Mutations in a minibinder against a TIGR02450 family Trp-rich protein

The target is a TIGR02450 family Trp-rich protein, or possibly one domain of it: MRRLNPKKLLLSKWTAVKPVNKEKHFLIRSVVRPESDHLPVEQFELEAVHSGRTQIIHWRDLQDEDQWLQGWK

The starting binder: SPLAESQAILLPMLYTLLRLLMLHEDAEEGGDEEMARRLRRIVRRLRRLVARQARQVDIDIDEEEAAQEAQAQ

Structure prediction before any mutation:
Amino acid sequence: MRRLNPKKLLLSKWTAVKPVNKEKHFLIRSVVRPESDHLPVEQFELEAVHSGRTQIIHWRDLQDEDQWLQGWK
Amino acid sequence: SPLAESQAILLPMLYTLLRLLMLHEDAEEGGDEEMARRLRRIVRRLRRLVARQARQVDIDIDEEEAAQEAQAQ
């Protein structure tokens, strides 16, 4: 699994290893704010840039190199 | 803020890069070799600019973290 810093994920580029519905390229579009300022940031909005569809992910999901490549490949 | 400014510069560059990548894929699928070659050159240049701006965002993140840590001490 790759090491990631969740504080540096905003606006990072990602590629799905097995694209579904032409959704190959993704962007971390925004941070999901935790309920308290004391809690760490864990979740992000991931945008499929072709369709504009968004989903909420946990940053650890991006550590799976079988599912995600870093960058737009 | 410096971080917000560098992110605001990076975001439109990311969408432009993706559009050019999609146009390049279309040119390759259509067999338009001249267009594909021109798009590869433009994409290569824009990737370098995106990488430079992404490094500036990383710097601005590090500077914000350093400022926050200094205030907590």

All structures and effects on binding described here are computed predictions, not laboratory measurements.

1. Y15->F removes the hydroxyl from a tyrosine in the binder's first helix that rests against target L27 and hydrogen-bonds to target E47. Versus the parent, here the starting binder, predicted binding is far weaker. The phenylalanine loses the hydrogen bond and only grazes target L27, which suggests that the hydroxyl both supplies a polar contact and holds the ring in place.

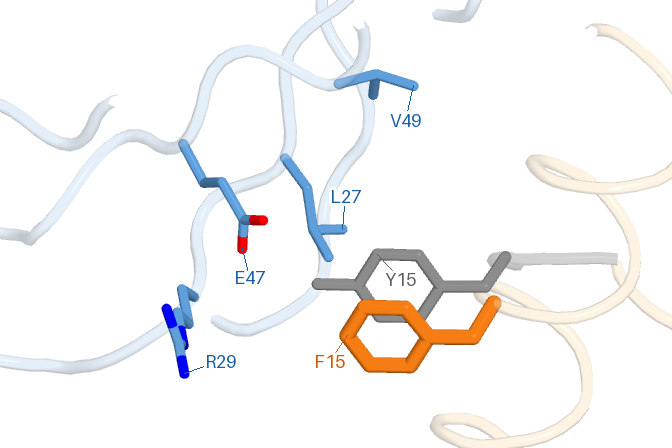
Y15->F beside target L27, R29, E47 and V49, with the old side chain in gray, the new one in orange and target residues in blue. The close-ups each come from a single predicted structure, whose polar contacts are dashed; the description keeps to bonds found in a majority of the models.

2. Q7->I puts a branched hydrophobic residue early in helix 1, where the glutamine lies against target L11. This form is predicted to perform far worse than the parent. The isoleucine still meets target L11, but binder L14 loses contact with that leucine, and binder I61 comes away from target K8. A rigid, branched side chain may fit here less comfortably than a flexible one with a polar tip.

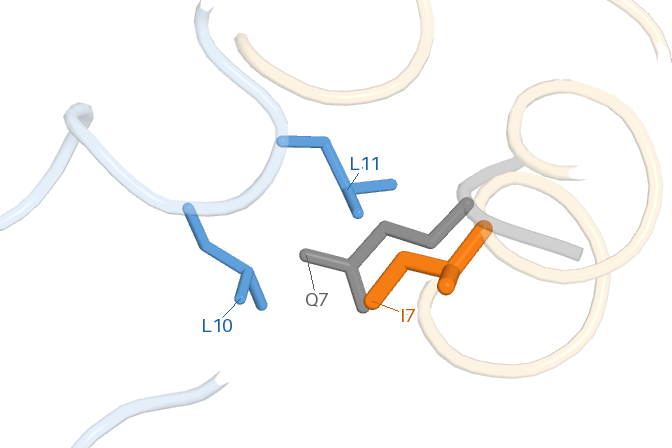
Q7->I next to target L10 and L11.

3. D58->Q replaces a helix 2 aspartate that just brushes target K8 with a longer, neutral amide. The variant comes out as strongly affinity-lowering in the prediction. The binder can no longer be placed reliably on the target, so there are no new contacts to interpret. Possibly the negative charge helps attract the lysine even with little direct contact.

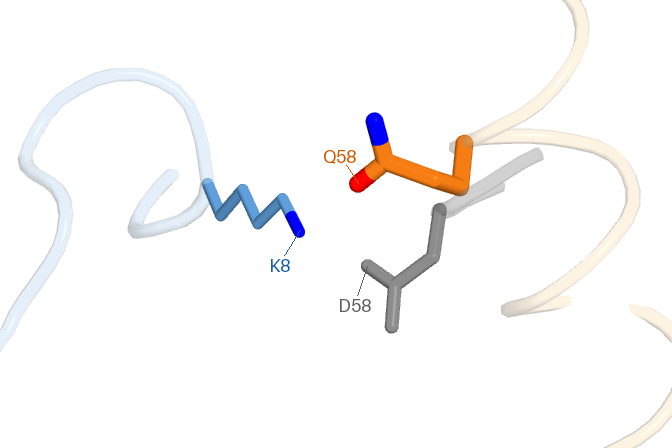
D58->Q with target K8.

4. D62->W exchanges the helix 2 aspartate that forms a salt bridge with target K8 for a bulky aromatic residue. Compared with the parent, modelled binding is much weaker. The arrangement of the complex becomes uncertain. Tryptophan cannot replace the carboxylate as a charge partner for the lysine, and that loss is the simplest explanation.

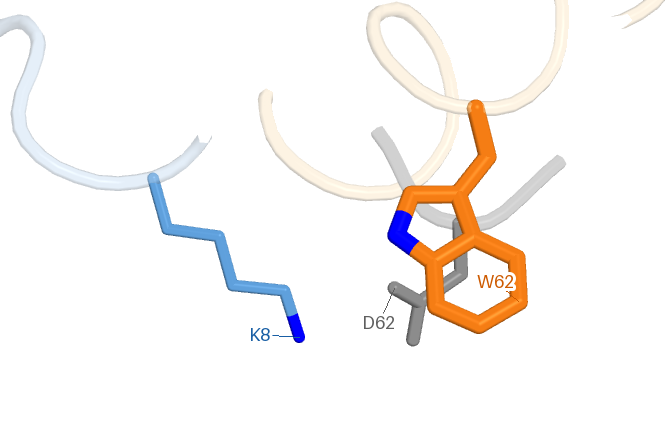
D62->W alongside target K8.

5. I61->K places a positive charge in helix 2, where the isoleucine leans against target K8. The lysine form is expected to bind far less well than the parent. No dependable binding geometry emerges. Losing the isoleucine's fit could be enough, and repulsion from target K7 and K8 may add to the cost.

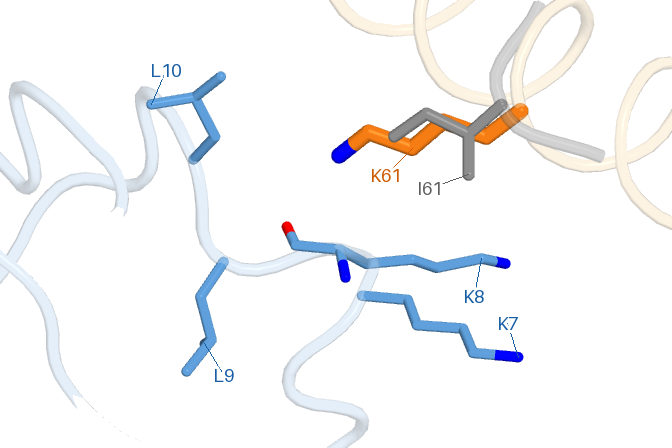
I61->K near target K7, K8, L9 and L10.

6. I61->Y swaps the same isoleucine, in contact with target K8, for a large aromatic side chain. The prediction classes it as sharply affinity-lowering. Again the binder's position is unresolved. Since tyrosine adds no charge, size or shape probably matters at this site.

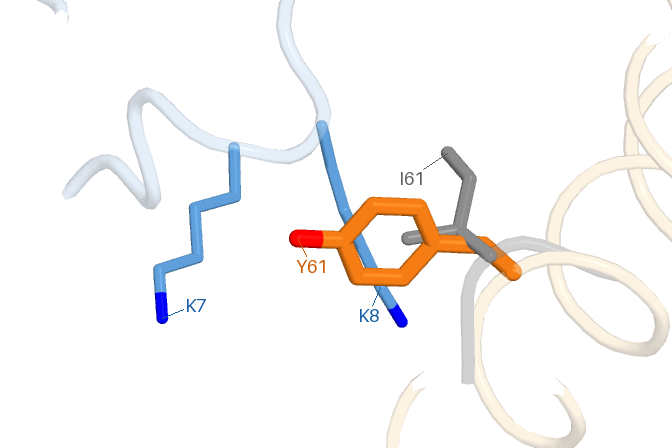
I61->Y with target K7 and K8.

7. I61->L keeps the size and hydrophobicity of the residue against target K8 but moves its branch point. Relative to the parent, computed binding is far weaker. Leucine still touches that lysine, so the contacts do not explain the drop. Taken together, the substitutions here suggest a need for isoleucine's particular beta-branched shape.

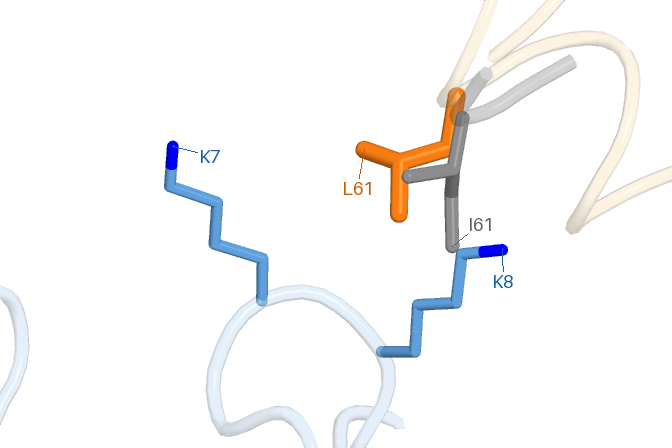
I61->L beside target K7 and K8.

8. D62->P puts proline in place of the helix 2 aspartate paired with target K8. Against the target, this form is predicted to fare much worse than the parent. The model finds no trustworthy placement for it. Proline can distort a helix, but like tryptophan it also removes the salt bridge, which is the likelier common cause.

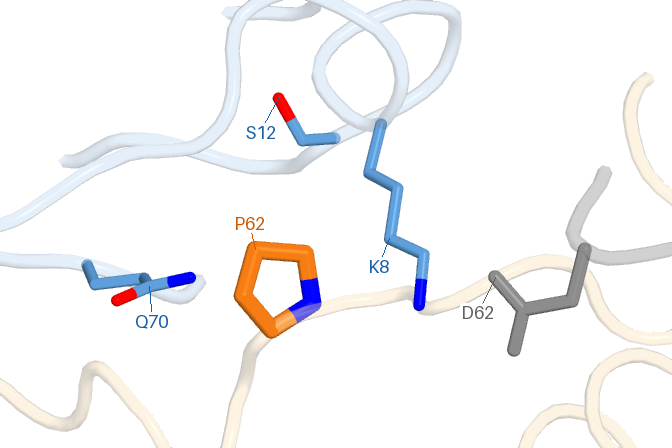
D62->P, with the variant superimposed on the parent's pose, near target K8, S12 and Q70.

9. E25->Q neutralizes a glutamate late in helix 1 that makes glancing contact with target K24. The variant is predicted to be affinity-lowering, and the starting binder remains the parent. The glutamine has no persistent contact with the target. Because the side chains are so similar in shape, the loss probably reflects a loose attraction between the acid and the lysine.

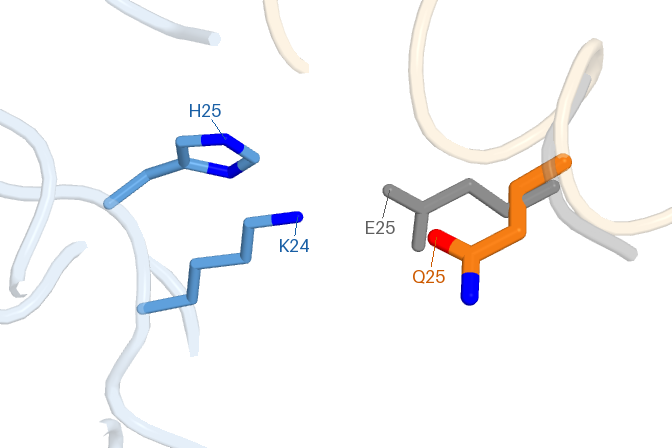
E25->Q near target K24 and H25.

10. A54->E introduces a longer, acidic side chain in helix 2, where the alanine has no regular contact with the target. Versus the parent, predicted binding is stronger, and this variant becomes the new parent. E54 forms a salt bridge with target K13, a strand residue. Binder L14 loses contact with target L11, and binder Y15 with target L27, but the new charge pair apparently outweighs both losses.

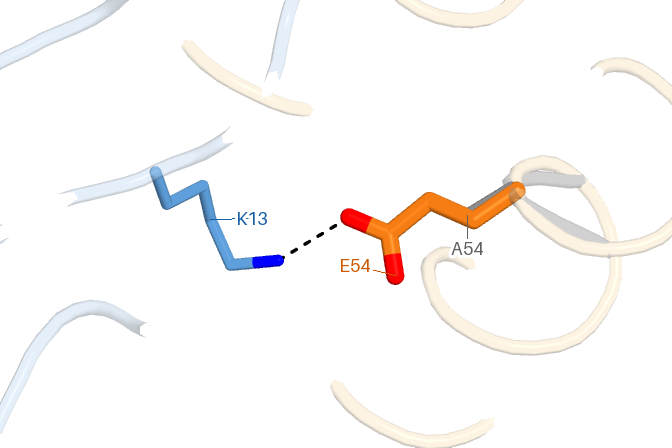
A54->E with target K13.

11. L21->A trims a helix 1 leucine that sits against target W72. In the prediction, this form performs on a par with the parent, and it is not carried forward. Alanine makes no lasting contact, binder L18 parts from target H25, and binder R47 loses its hydrogen bond to the backbone of target W72. Either these contacts contribute little, or alanine's strong preference for a helix offsets their loss.

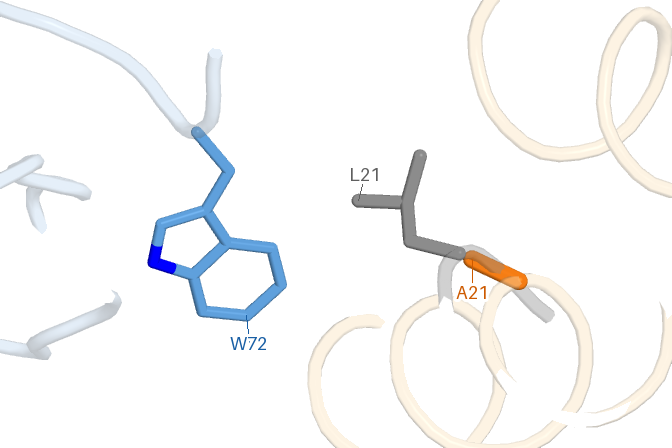
L21->A beside target W72.

12. Q7->E turns the helix 1 glutamine against target L11 into an acid of nearly the same shape. The variant is modelled as affinity-preserving, so the parent stays. E7 keeps the contact, and binder L14 regains its own with target L11. The unbranched stem shared by glutamine and glutamate may be what matters, with either polar tip tolerated.

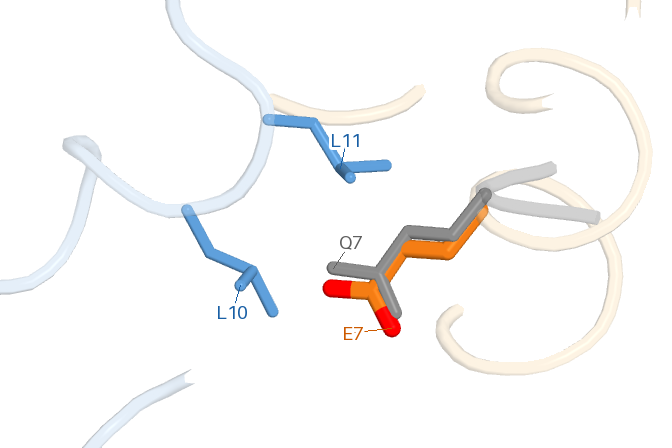
Q7->E next to target L10 and L11.

13. M22->E replaces a helix 1 methionine that lies against H50 in a target loop. Set against the parent, expected binding is about equivalent, and the mutation is not kept. E22 hydrogen-bonds to target H50, while binder Y15 gains a hydrogen bond to target R29 and a contact with target V49. The cost of taking water away from a carboxylate may cancel these gains.

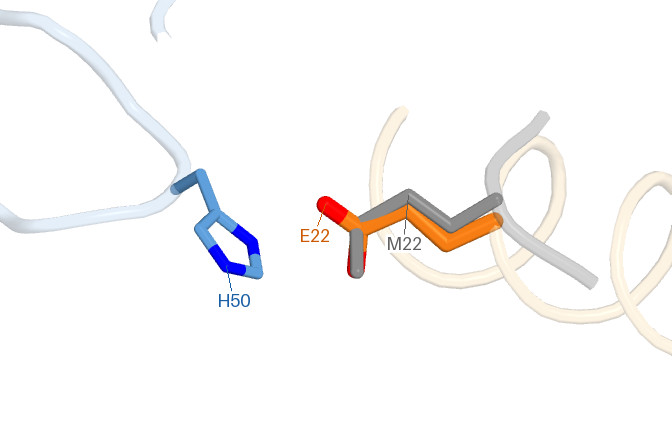
M22->E with target H50.

14. L14->A shortens a leucine in the middle of helix 1 that contacts both K13 and W72 of the target. The alanine form is predicted to do far worse than the parent. It still touches target W72 but loses target K13, and binder L11 separates from target R29, although binder Y15 picks up target L27 and V49. The leucine's bulk likely fills space between the lysine stem and the indole ring that alanine leaves empty.

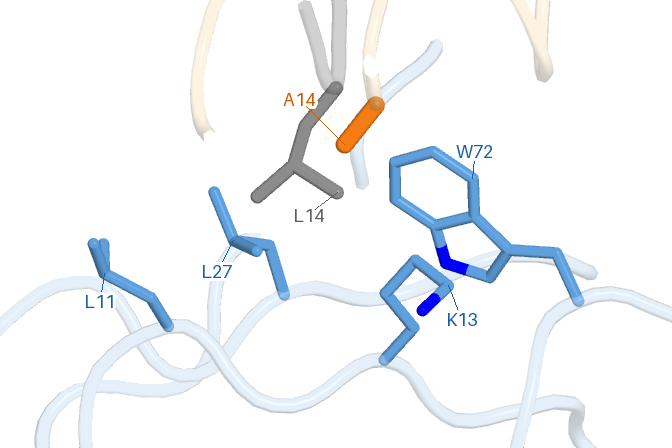
L14->A among target L11, K13, L27 and W72.

15. Q7->I again replaces the glutamine resting on target L11, now in the parent carrying E54. The variant registers as affinity-lowering in the model. Isoleucine retains that contact and no others change, so the contacts offer no explanation. Its poor showing in both backgrounds, with glutamate tolerated, points to a preference for a flexible, polar residue.

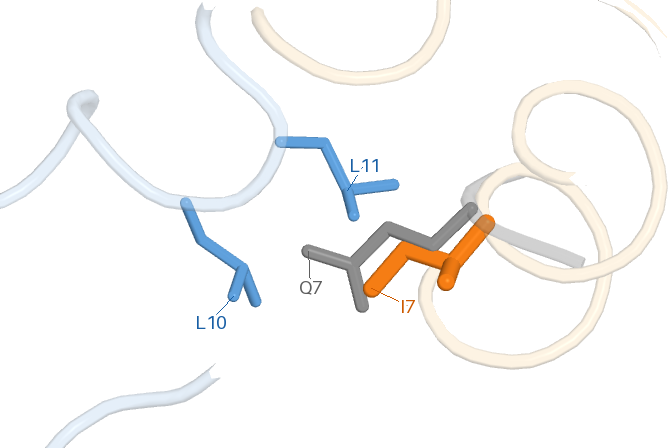
Q7->I shown with target L10 and L11.

16. L10->F enlarges a helix 1 leucine that nestles against target L11. Versus the parent, predicted binding is much weaker. Phenylalanine touches the same residue, leaving the size of the drop unexplained. A broad, flat ring may simply fit this surface less well than an aliphatic side chain.

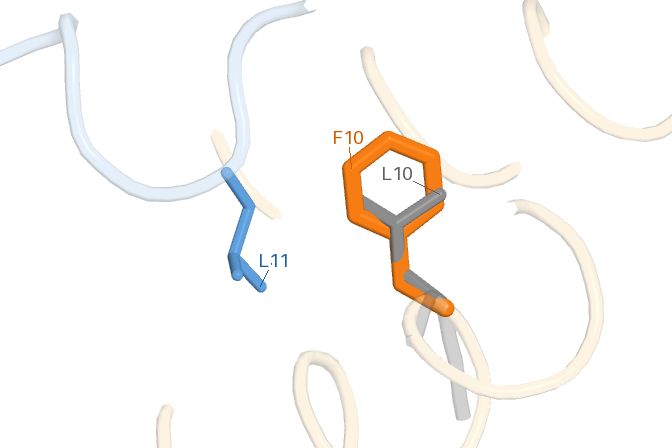
Binder L10->F beside target L11.

17. V50->H brings an imidazole into helix 2, where the valine only skims target K13. This form is computed to perform far worse than the parent. Histidine lies against that lysine and hydrogen-bonds to it, while binder L18 loses contact with target H25. The ring may crowd a lysine already served by binder L14 and E54, at a cost that the added hydrogen bond cannot repay.

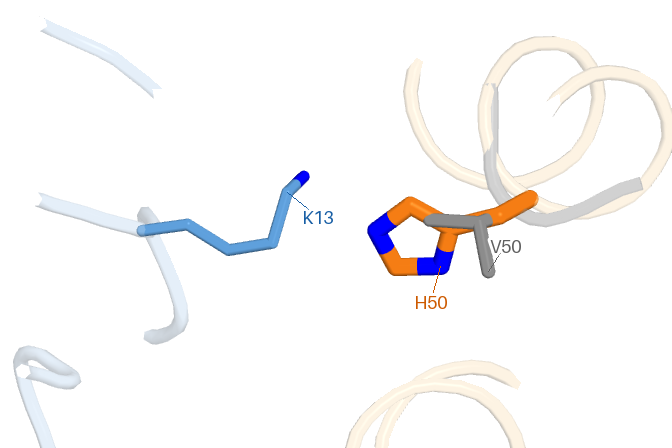
V50->H with target K13.

18. L18->H substitutes a polar ring for the helix 1 leucine that contacts target H25, V49 and W72. The variant is predicted to be affinity-enhancing and replaces the parent. H18 keeps those contacts and adds a hydrogen bond to target H25. Binder Y15 also settles against target L27 and V49, while binder M22 leaves target H50. Histidine probably suits this partly polar site because it occupies the leucine's space while giving the target's histidine a partner.

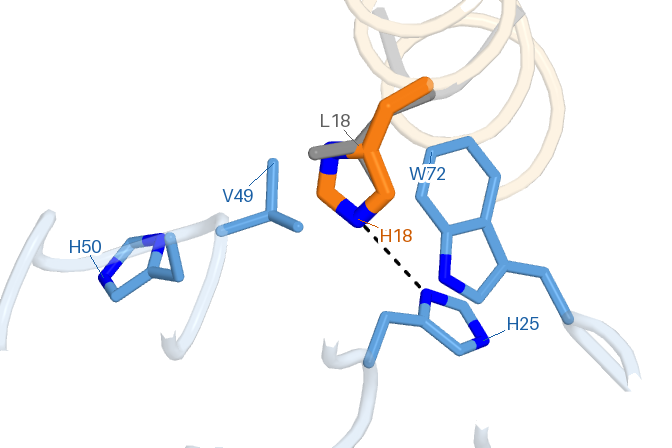
L18->H among target H25, V49, H50 and W72.

The best design overall carries A54->E and L18->H: SPLAESQAILLPMLYTLHRLLMLHEDAEEGGDEEMARRLRRIVRRLRRLVARQERQVDIDIDEEEAAQEAQAQ

It is predicted to bind far better than the starting binder, and its interface is modelled with confidence.

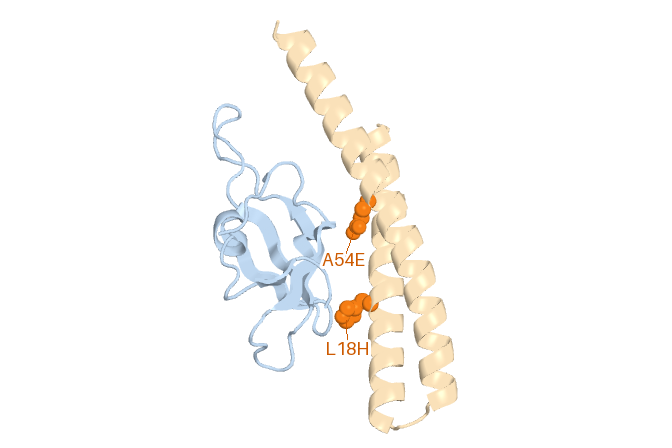
The whole final complex, with the target in pale blue, the binder in pale orange and the side chains from A54->E and L18->H as orange spheres.

The predictions favor a binder whose first helix combines close packing with well-placed hydrogen bonds. Binder position 15 calls for tyrosine, which in the final complex hydrogen-bonds to target R29 and E47 and lies against target L27 and V49. Histidine is preferred at position 18, facing target H25. Leucine suits position 14, against target K13 and W72, and position 10, against target L11; shrinking the former to alanine or enlarging the latter to phenylalanine is costly. Position 7 accepts glutamine or glutamate but disfavors isoleucine, while position 21 tolerates alanine and position 22 glutamate.

On the second helix, the predictions favor acids facing the target's lysines. In the final complex, binder E54 pairs with target K13, binder D62 with target K8, and binder E65, which no trial varies, with target K7. Binder D58, and E25 on the first helix, are worth keeping acidic despite their light contact. Position 61 does best as isoleucine, with even leucine a poor substitute, and position 50 prefers compact valine to histidine. The changes to avoid are removing an acid near a target lysine, dropping the hydroxyl of binder Y15, and reshaping the hydrophobic side chains at binder positions 10, 14 and 61, even when the replacement still touches the target.